# Reading a minibinder's interface with a sulfur relay protein

The target is a bacterial sulfur relay protein of the TusE/DsrC/DsvC family.

Target sequence: MKVGGEDMAYHVRLKDKRYLLTEKDYLVNVEAWDSEIRDWLADRVGVELAQEHLDAIEFIRNTYTKRKTHPNPRVIAANLAKKYGPDKGSLRHFYSLFPKGVQQAFAIAGVPMQGFCF

Starting binder sequence: NNLSPAEFTAFVDRMVDDMLGPKANKMSDEQIDAIMVEFSKKEYPDPAEGARFLAAMRRQFRKIKAALQ

The predicted pose of the binder on its target:
């Protein structure tokens, strides 16, 4: 059982910048996100970033910052298909990029944790 | 490319969790099943592969529903 508001929140220091993270490893300040914390988060969740990952992450960030919504995996995959063609836009391909689910992509993208649970 | 049975199960489970989990309390089970049926046909035109995929999706969705009880 945790106590307090930002329970178990912590800082990470990368190249003279400090980043505040939730205990679930989500960046607290969406606007503080940059390539340094992005790469750190990818390593922490176990994803080796390639250009396809970067494009998905950029789309997630653009969607969140402009509309305050989290795109679902189908929407993210459809966006990848615009650049890479339809065989790279499948849900199967999406989960090859993010094997533990779309929350990996959200964490690396530095957007807030999606607010539903099962 | 070719998924092992464990990799296939993980893919289906993650996809069902992400895509259908949020709908579990917002749509009827019949509506959600219709979504799974349509999706299986689009993703796997071969009937045997589609049936396997649909069965896997139904299995994971039942787990989601049970967890909500």
């Amino acid at each position: 059982m945790k106590v307090g508001g930002e329970d178990m929140a912590y800082h990470v220091r990368l190249k003279d910048k400090r980043y505040l993270l939730t205990e679930k490893d989500y960046l607290v300040n969406v606007e503080a996100w940059d390539s340094e914390i992005r790469d750190w988060l990818a390593d922490r969740v176990g994803v080796e970033l390639a250009q396809e990952h970067l494009d998905a992450i950029e789309f997630i960030r653009n969607t969140y910052t402009k509309r305050k919504t989290h795109p679902n995996p189908r929407v993210i995959a459809a966006n990848l298909a615009k650049k890479y063609g339809p065989d790279k836009g499948s849900l199967r391909h999406f989960y090859s990029l993010f094997p533990k689910g779309v929350q990996q992509a959200f964490a690396i993208a530095g957007v807030p944790m999606q607010g539903f649970c099962f | 490319n070719n998924l092992s049975p464990a990799e296939f199960t993980a893919f289906v489970d993650r996809m069902v969790d992400d895509m259908l989990g949020p709908k579990a309390n917002k749509m009827s089970d019949e509506q959600i099943d219709a979504i799974m049926v349509e999706f299986s046909k689009k993703e796997y035109p071969d009937p045997a592969e589609g049936a396997r995929f649909l069965a896997a999706m139904r299995r994971q969705f039942r787990k989601i529903k049970a967890a909500l009880q």

The structures and binding effects described here all come from computational prediction, and none has been measured.

## Helix 1 and the target's aromatic residues

What does D17Q do to helix 1 of the binder, where Asp17 rests against the target's Phe118?

Result: The mutation is predicted to stabilize the complex, and this design becomes the parent, the best so far and the basis for further mutations. Gln17 has no lasting target contact. Elsewhere, binder Glu43 engages target Ser90 and Leu91, while binder Met19 leaves target Pro73, so the benefit may be indirect.

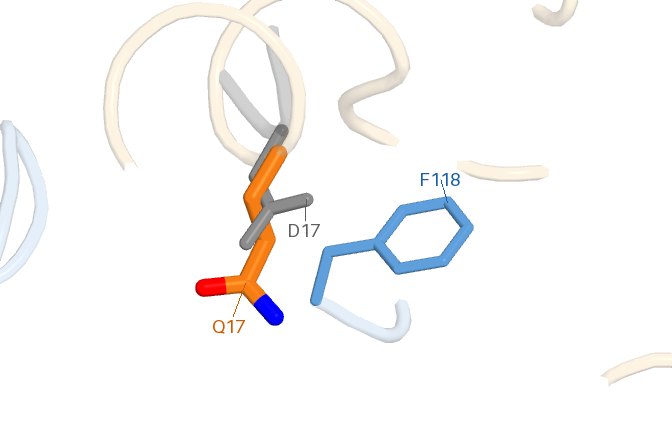
D17Q beside target Phe118, with the old side chain in gray, the new one in orange and target residues in blue. Here and below, any dashes link polar atoms that lie close in one sampled model; the text goes by what most predictions agree on, which may be fewer bonds.

How does the binder respond to F11Q, which replaces a ring lying against target Leu91, Arg92 and Tyr95?

Result: A large destabilization is predicted, with no reliable binding pose. Polar glutamine probably cannot replace the ring's broad, nonpolar surface.

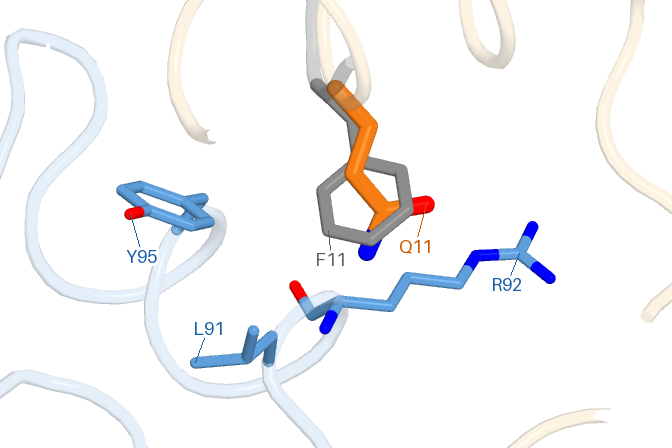
F11Q with target Leu91, Arg92 and Tyr95.

## Helices 2 and 3, near and far from the target

Binder Met57, in helix 3, has no consistent target contact. What happens with M57Q?

Result: This design is predicted to stabilize the complex and becomes the parent. Gln57 also stays off the target, while binder Met19 gains contact with target Asn72 and Pro73, and binder Phe39 loses target Leu91. These distant shifts offer no clear explanation.

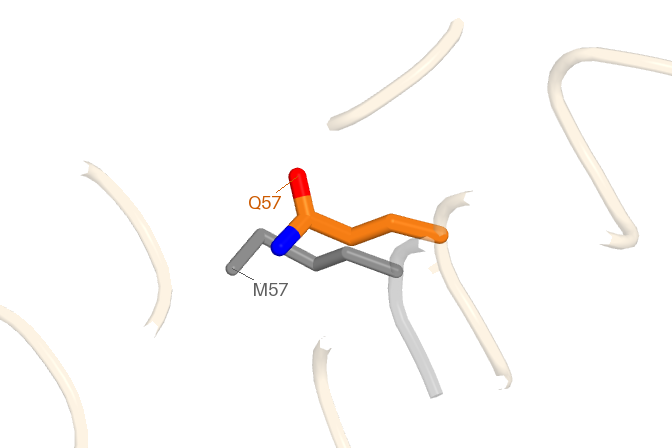
M57Q, with no target residue near enough to draw.

What about F39L, which trades a helix 2 ring touching target Arg74 for a smaller, branched side chain?

Result: The modelled complex is strongly destabilized, and its pose is uncertain. Losing an aromatic face beside arginine may matter, at least in this sequence background.

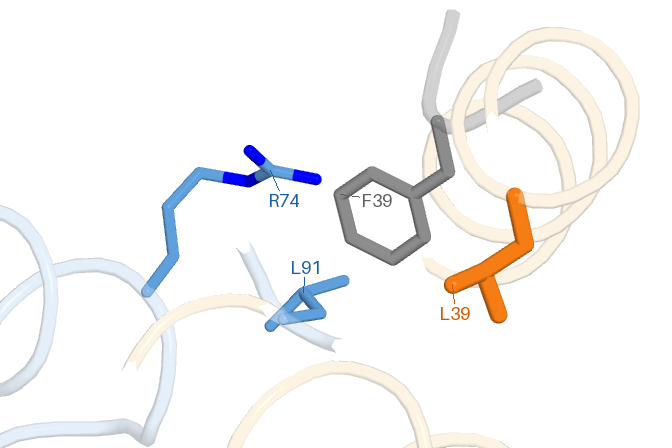
F39L overlaid on the parent's pose, with target Arg74 and Leu91.

Does Q31R matter, given that the binder's Gln31 in helix 2 makes no regular contact with the target?

Result: It is predicted to destabilize the complex severely, leaving no dependable pose. The contacts do not reveal why.

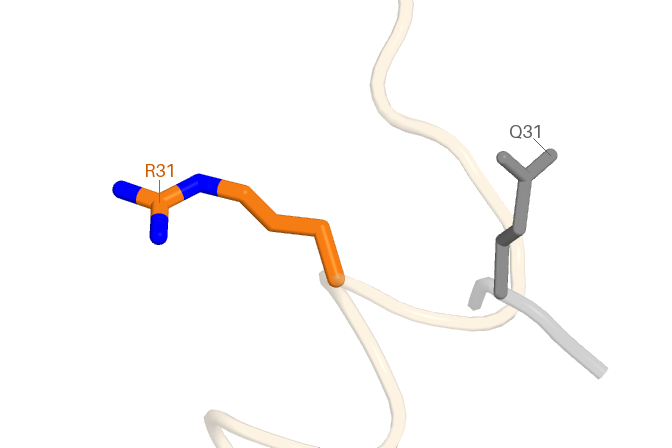
Q31R overlaid on the parent's pose, with no target residue in drawing range.

Binder Glu43, in helix 2, nestles against target Ser90, Leu91 and Arg92, hydrogen bonds to the backbone of Leu91 and Arg92, and forms a salt bridge with Arg92. What follows from E43D?

Result: Predicted stability falls sharply. Asp43 keeps a hydrogen bond from its own backbone to target Arg92, but its salt bridge switches to target Arg74. Aspartate is one carbon shorter and probably cannot reach the backbone groups that glutamate does.

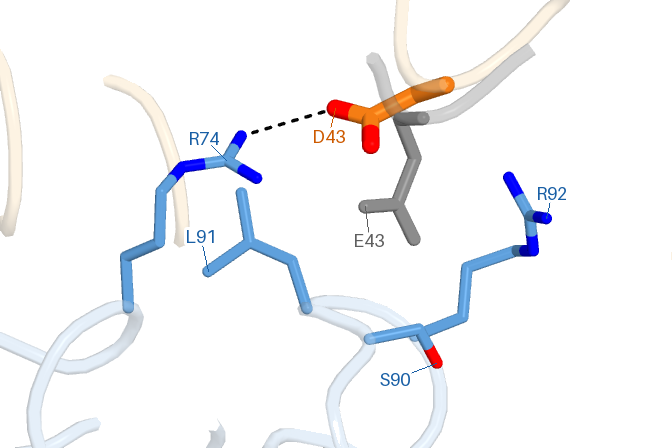
E43D among target Arg74, Ser90, Leu91 and Arg92.

## Around target Tyr95 and Phe118

How do M15L, D18L and L68R act together? Binder Met15 touches target Leu91 and Tyr95, and binder Leu68 touches target Phe118. Binder Asp18 sits against target Pro73 and Gly101, hydrogen bonding to Tyr95 and the backbone of Val102.

Result: The combination is predicted to destabilize the complex greatly and yields no trustworthy pose. Leucine cannot make Asp18's side-chain hydrogen bonds, a plausible cause that this design does not isolate.

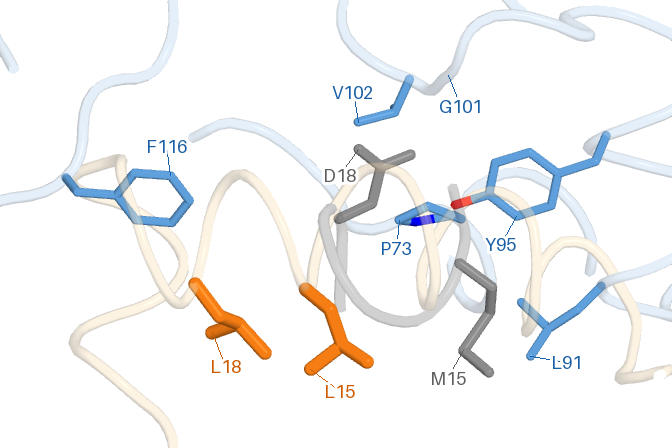
D18L and M15L overlaid on the parent's pose, near target Pro73, Leu91, Tyr95 and Val102.

What if Q17D puts aspartate back in place of binder Gln17, which has no regular target partner?

Result: Predicted stability is essentially unchanged, and the parent keeps Gln17. Asp17 only grazes target Phe116 and Phe118, and binder Glu43 loses its packing against target Arg92. Glutamine's earlier advantage may depend on the surrounding sequence.

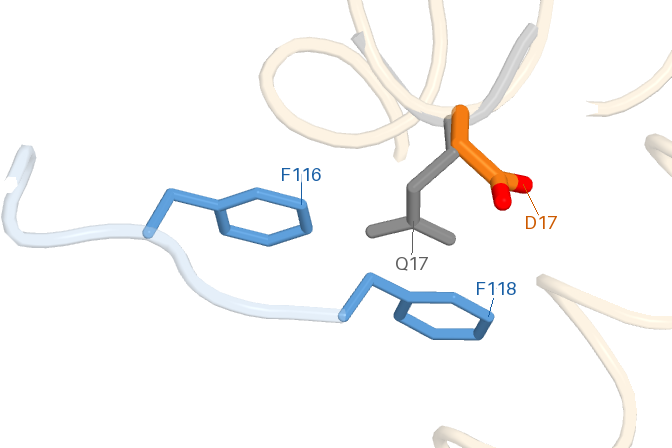
Q17D near target Phe116 and Phe118.

What comes of A51G, K63R and L68Q in helix 3? Of the original binder residues, only Leu68 consistently meets the target, at Phe118.

Result: The modelled complex is about as stable as before, so the parent stays. None of the new residues holds a target contact, suggesting that Leu68's is dispensable.

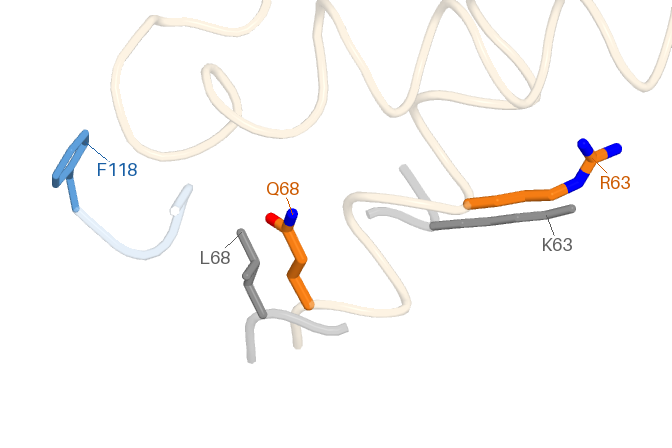
L68Q and K63R, with target Phe118.

## The target's basic residues and their neighbors

Binder Lys42 lies against the similarly charged target Arg74, while binder Asn25 and Asp33 lack persistent target contacts. How do N25L, D33E and K42L fare?

Result: They are predicted to destabilize the complex heavily, and no reliable pose emerges. Any relief of charge repulsion may be outweighed by altered packing at position 42 or a disturbed loop at position 25.

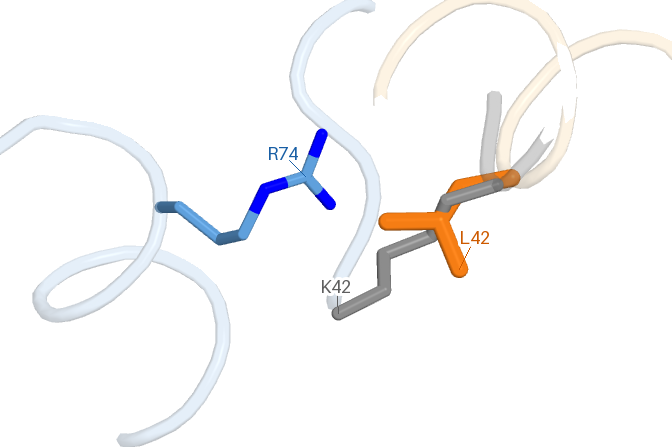
K42L overlaid on the parent's pose, beside target Arg74.

What is the effect of R14E, P22I and K42Q? Binder Arg14 lies along target Tyr95, Lys100 and Gly101, with its backbone hydrogen bonded to Tyr95. Binder Pro22 brushes target Phe116, and binder Lys42 meets target Arg74.

Result: The prediction is a much less stable complex with an unresolved pose. Glutamate might seem suited to target Lys100, but arginine's long packing surface could matter more. The other mutations may also contribute.

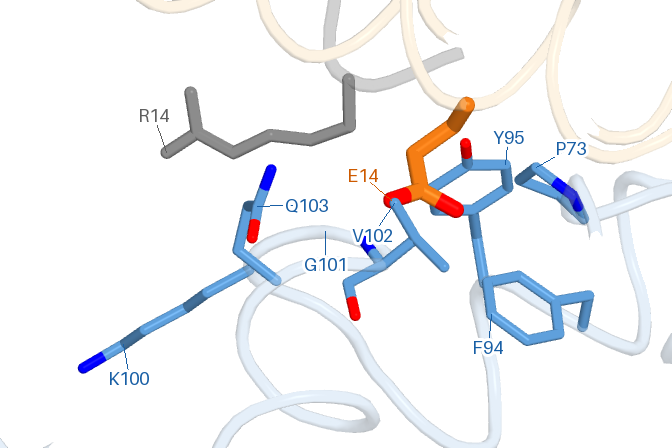
R14E overlaid on the parent's pose, with target residues including Tyr95, Lys100 and Gly101.

What does E43H do at the binder's hydrogen-bonded junction with target Leu91 and Arg92?

Result: It is predicted to destabilize the complex substantially, and the binder cannot be placed with confidence. Taken with E43D, this suggests that the site needs both glutamate's reach and its charge.

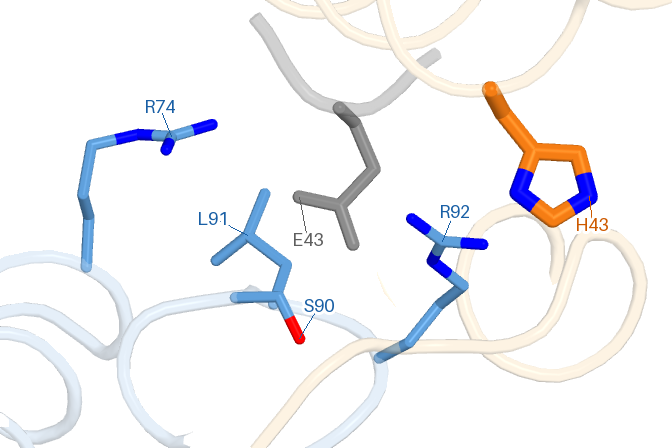
E43H overlaid on the parent's pose, with target Arg74, Ser90, Leu91 and Arg92.

How does a design with F11Y, P22D and N25K compare? Binder Phe11 contacts target Leu91, Arg92 and Tyr95, binder Pro22 skims target Phe116, and binder Asn25 has no regular target partner.

Result: Computed stability drops steeply, without a convincing pose. Tyrosine's hydroxyl may fit poorly at position 11, though its effect cannot be separated from the other mutations.

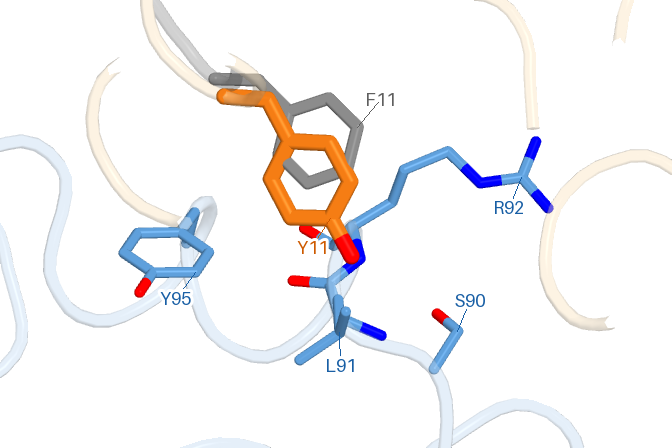
F11Y overlaid on the parent's pose, with target Ser90, Leu91, Arg92 and Tyr95.

## The margins of helices 1 and 2

Binder Gln17 sits in helix 1 without steadily touching the target. What does Q17P change?

Result: Proline is predicted to destabilize the complex strongly. It makes no lasting contact either, while binder Pro22 picks up target Gln114 and binder Glu43 loses packing against target Arg92. Lacking a backbone NH, proline probably distorts the helix next to binder Asp18.

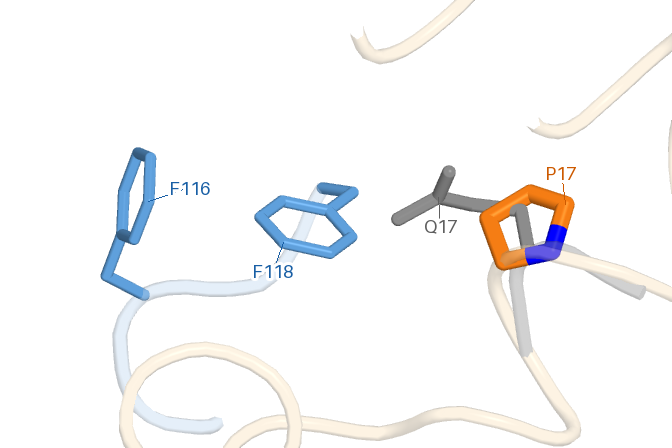
Q17P near target Phe116 and Phe118.

What does D33E do alone, lengthening a helix 2 residue with no sustained target contact?

Result: The predicted effect is neutral, and the parent is retained. Glu33 remains off the target, although binder Met19 gains target Leu91. This points toward N25L, K42L or their combination with D33E as the source of the earlier loss.

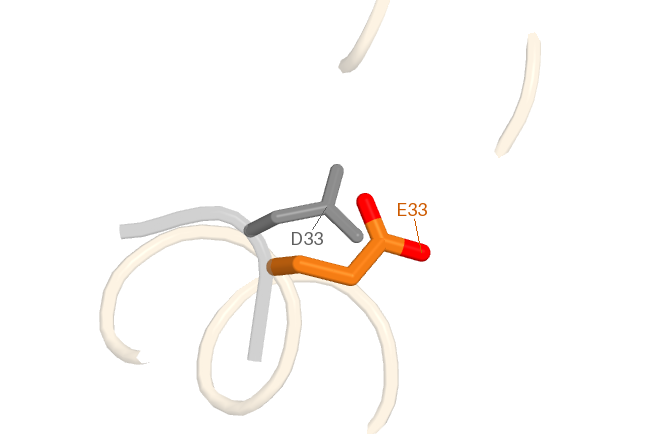
D33E, with no target residue close enough to show.

What happens when Q31R, E38D and F39L are combined in helix 2? Binder Phe39 touches target Arg74, whereas binder Gln31 and Glu38 have no consistent target partners.

Result: Together they are predicted to stabilize the complex, and all three are carried forward. Arg31 and Asp38 stay off the target, and Leu39 lightly brushes target Arg74 and Leu91. Binder Met19 trades target Asn72 for Leu91, and binder Glu43 loses packing against target Arg92. Q31R and F39L were each strongly unfavorable alone, and the contacts do not explain the reversal. E38D may compensate, but it is never tested by itself.

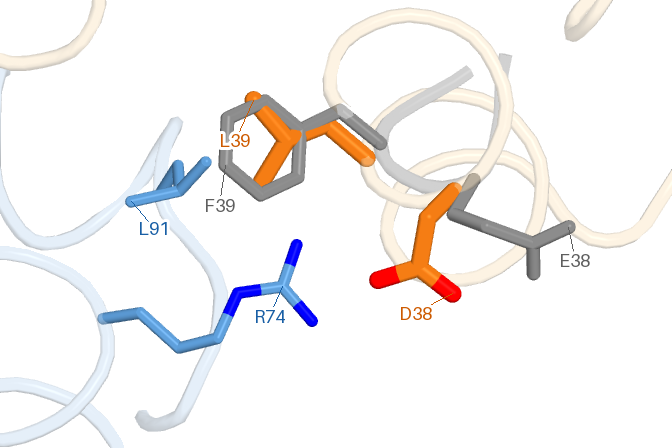
F39L and E38D, with target Arg74 and Leu91.

In the loop after helix 2, binder Tyr44 leans on target Arg92. How does Y44I turn out?

Result: A large destabilization is predicted, with no dependable pose, so Tyr44 stays. A flat aromatic ring probably suits arginine better than branched isoleucine does.

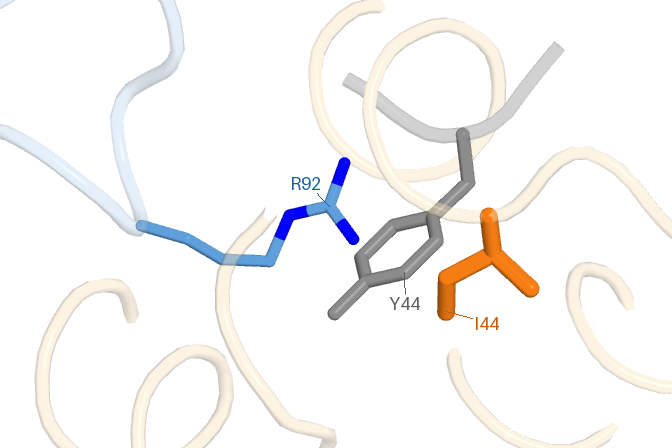
Y44I overlaid on the parent's pose, beside target Arg92.

## What this target wants from a binder

The best design carries D17Q, Q31R, E38D, F39L and M57Q, and is predicted to form a far more stable complex than the starting binder, with a confidently modelled interface.

Final binder sequence: NNLSPAEFTAFVDRMVQDMLGPKANKMSDERIDAIMVDLSKKEYPDPAEGARFLAAQRRQFRKIKAALQ

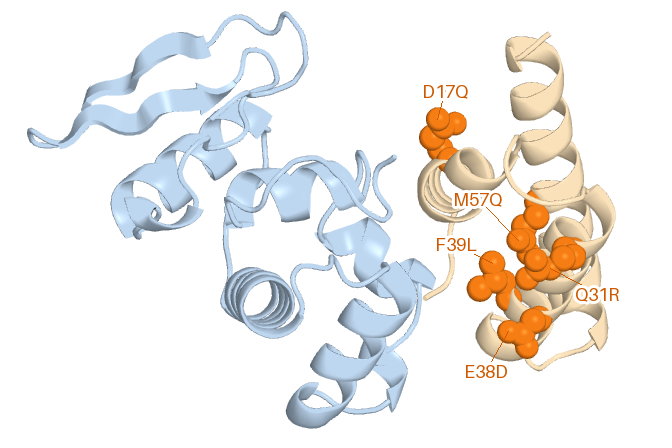
The final complex, with the target in pale blue, the binder in pale orange and side chains that differ from the start as orange spheres.

In binder helix 1, the predictions favor nonpolar Phe11 and Met15 against target Leu91 and Tyr95, and Met19 against target Pro73 and Leu91. Binder Arg14 supplies a long side chain along target Tyr95 and Lys100, and binder Asp18 hydrogen bonds to target Tyr95 and the Val102 backbone. Of these binder positions, only Phe11 is tested by a single mutation.

At target Arg92, the predictions favor the length and negative charge of binder Glu43, with aromatic Tyr44 beside it. They disfavor glutamine at binder position 11, aspartate or histidine at 43, isoleucine at 44 and proline at 17. Replacing binder Lys42 also calls for caution despite its like-charged neighbor, though that evidence comes only from combined mutations.

The predicted gains come from positions that end up with little or no target contact, and some depend on the surrounding sequence. The pattern favors preserving the central contacts and judging peripheral mutations in combination.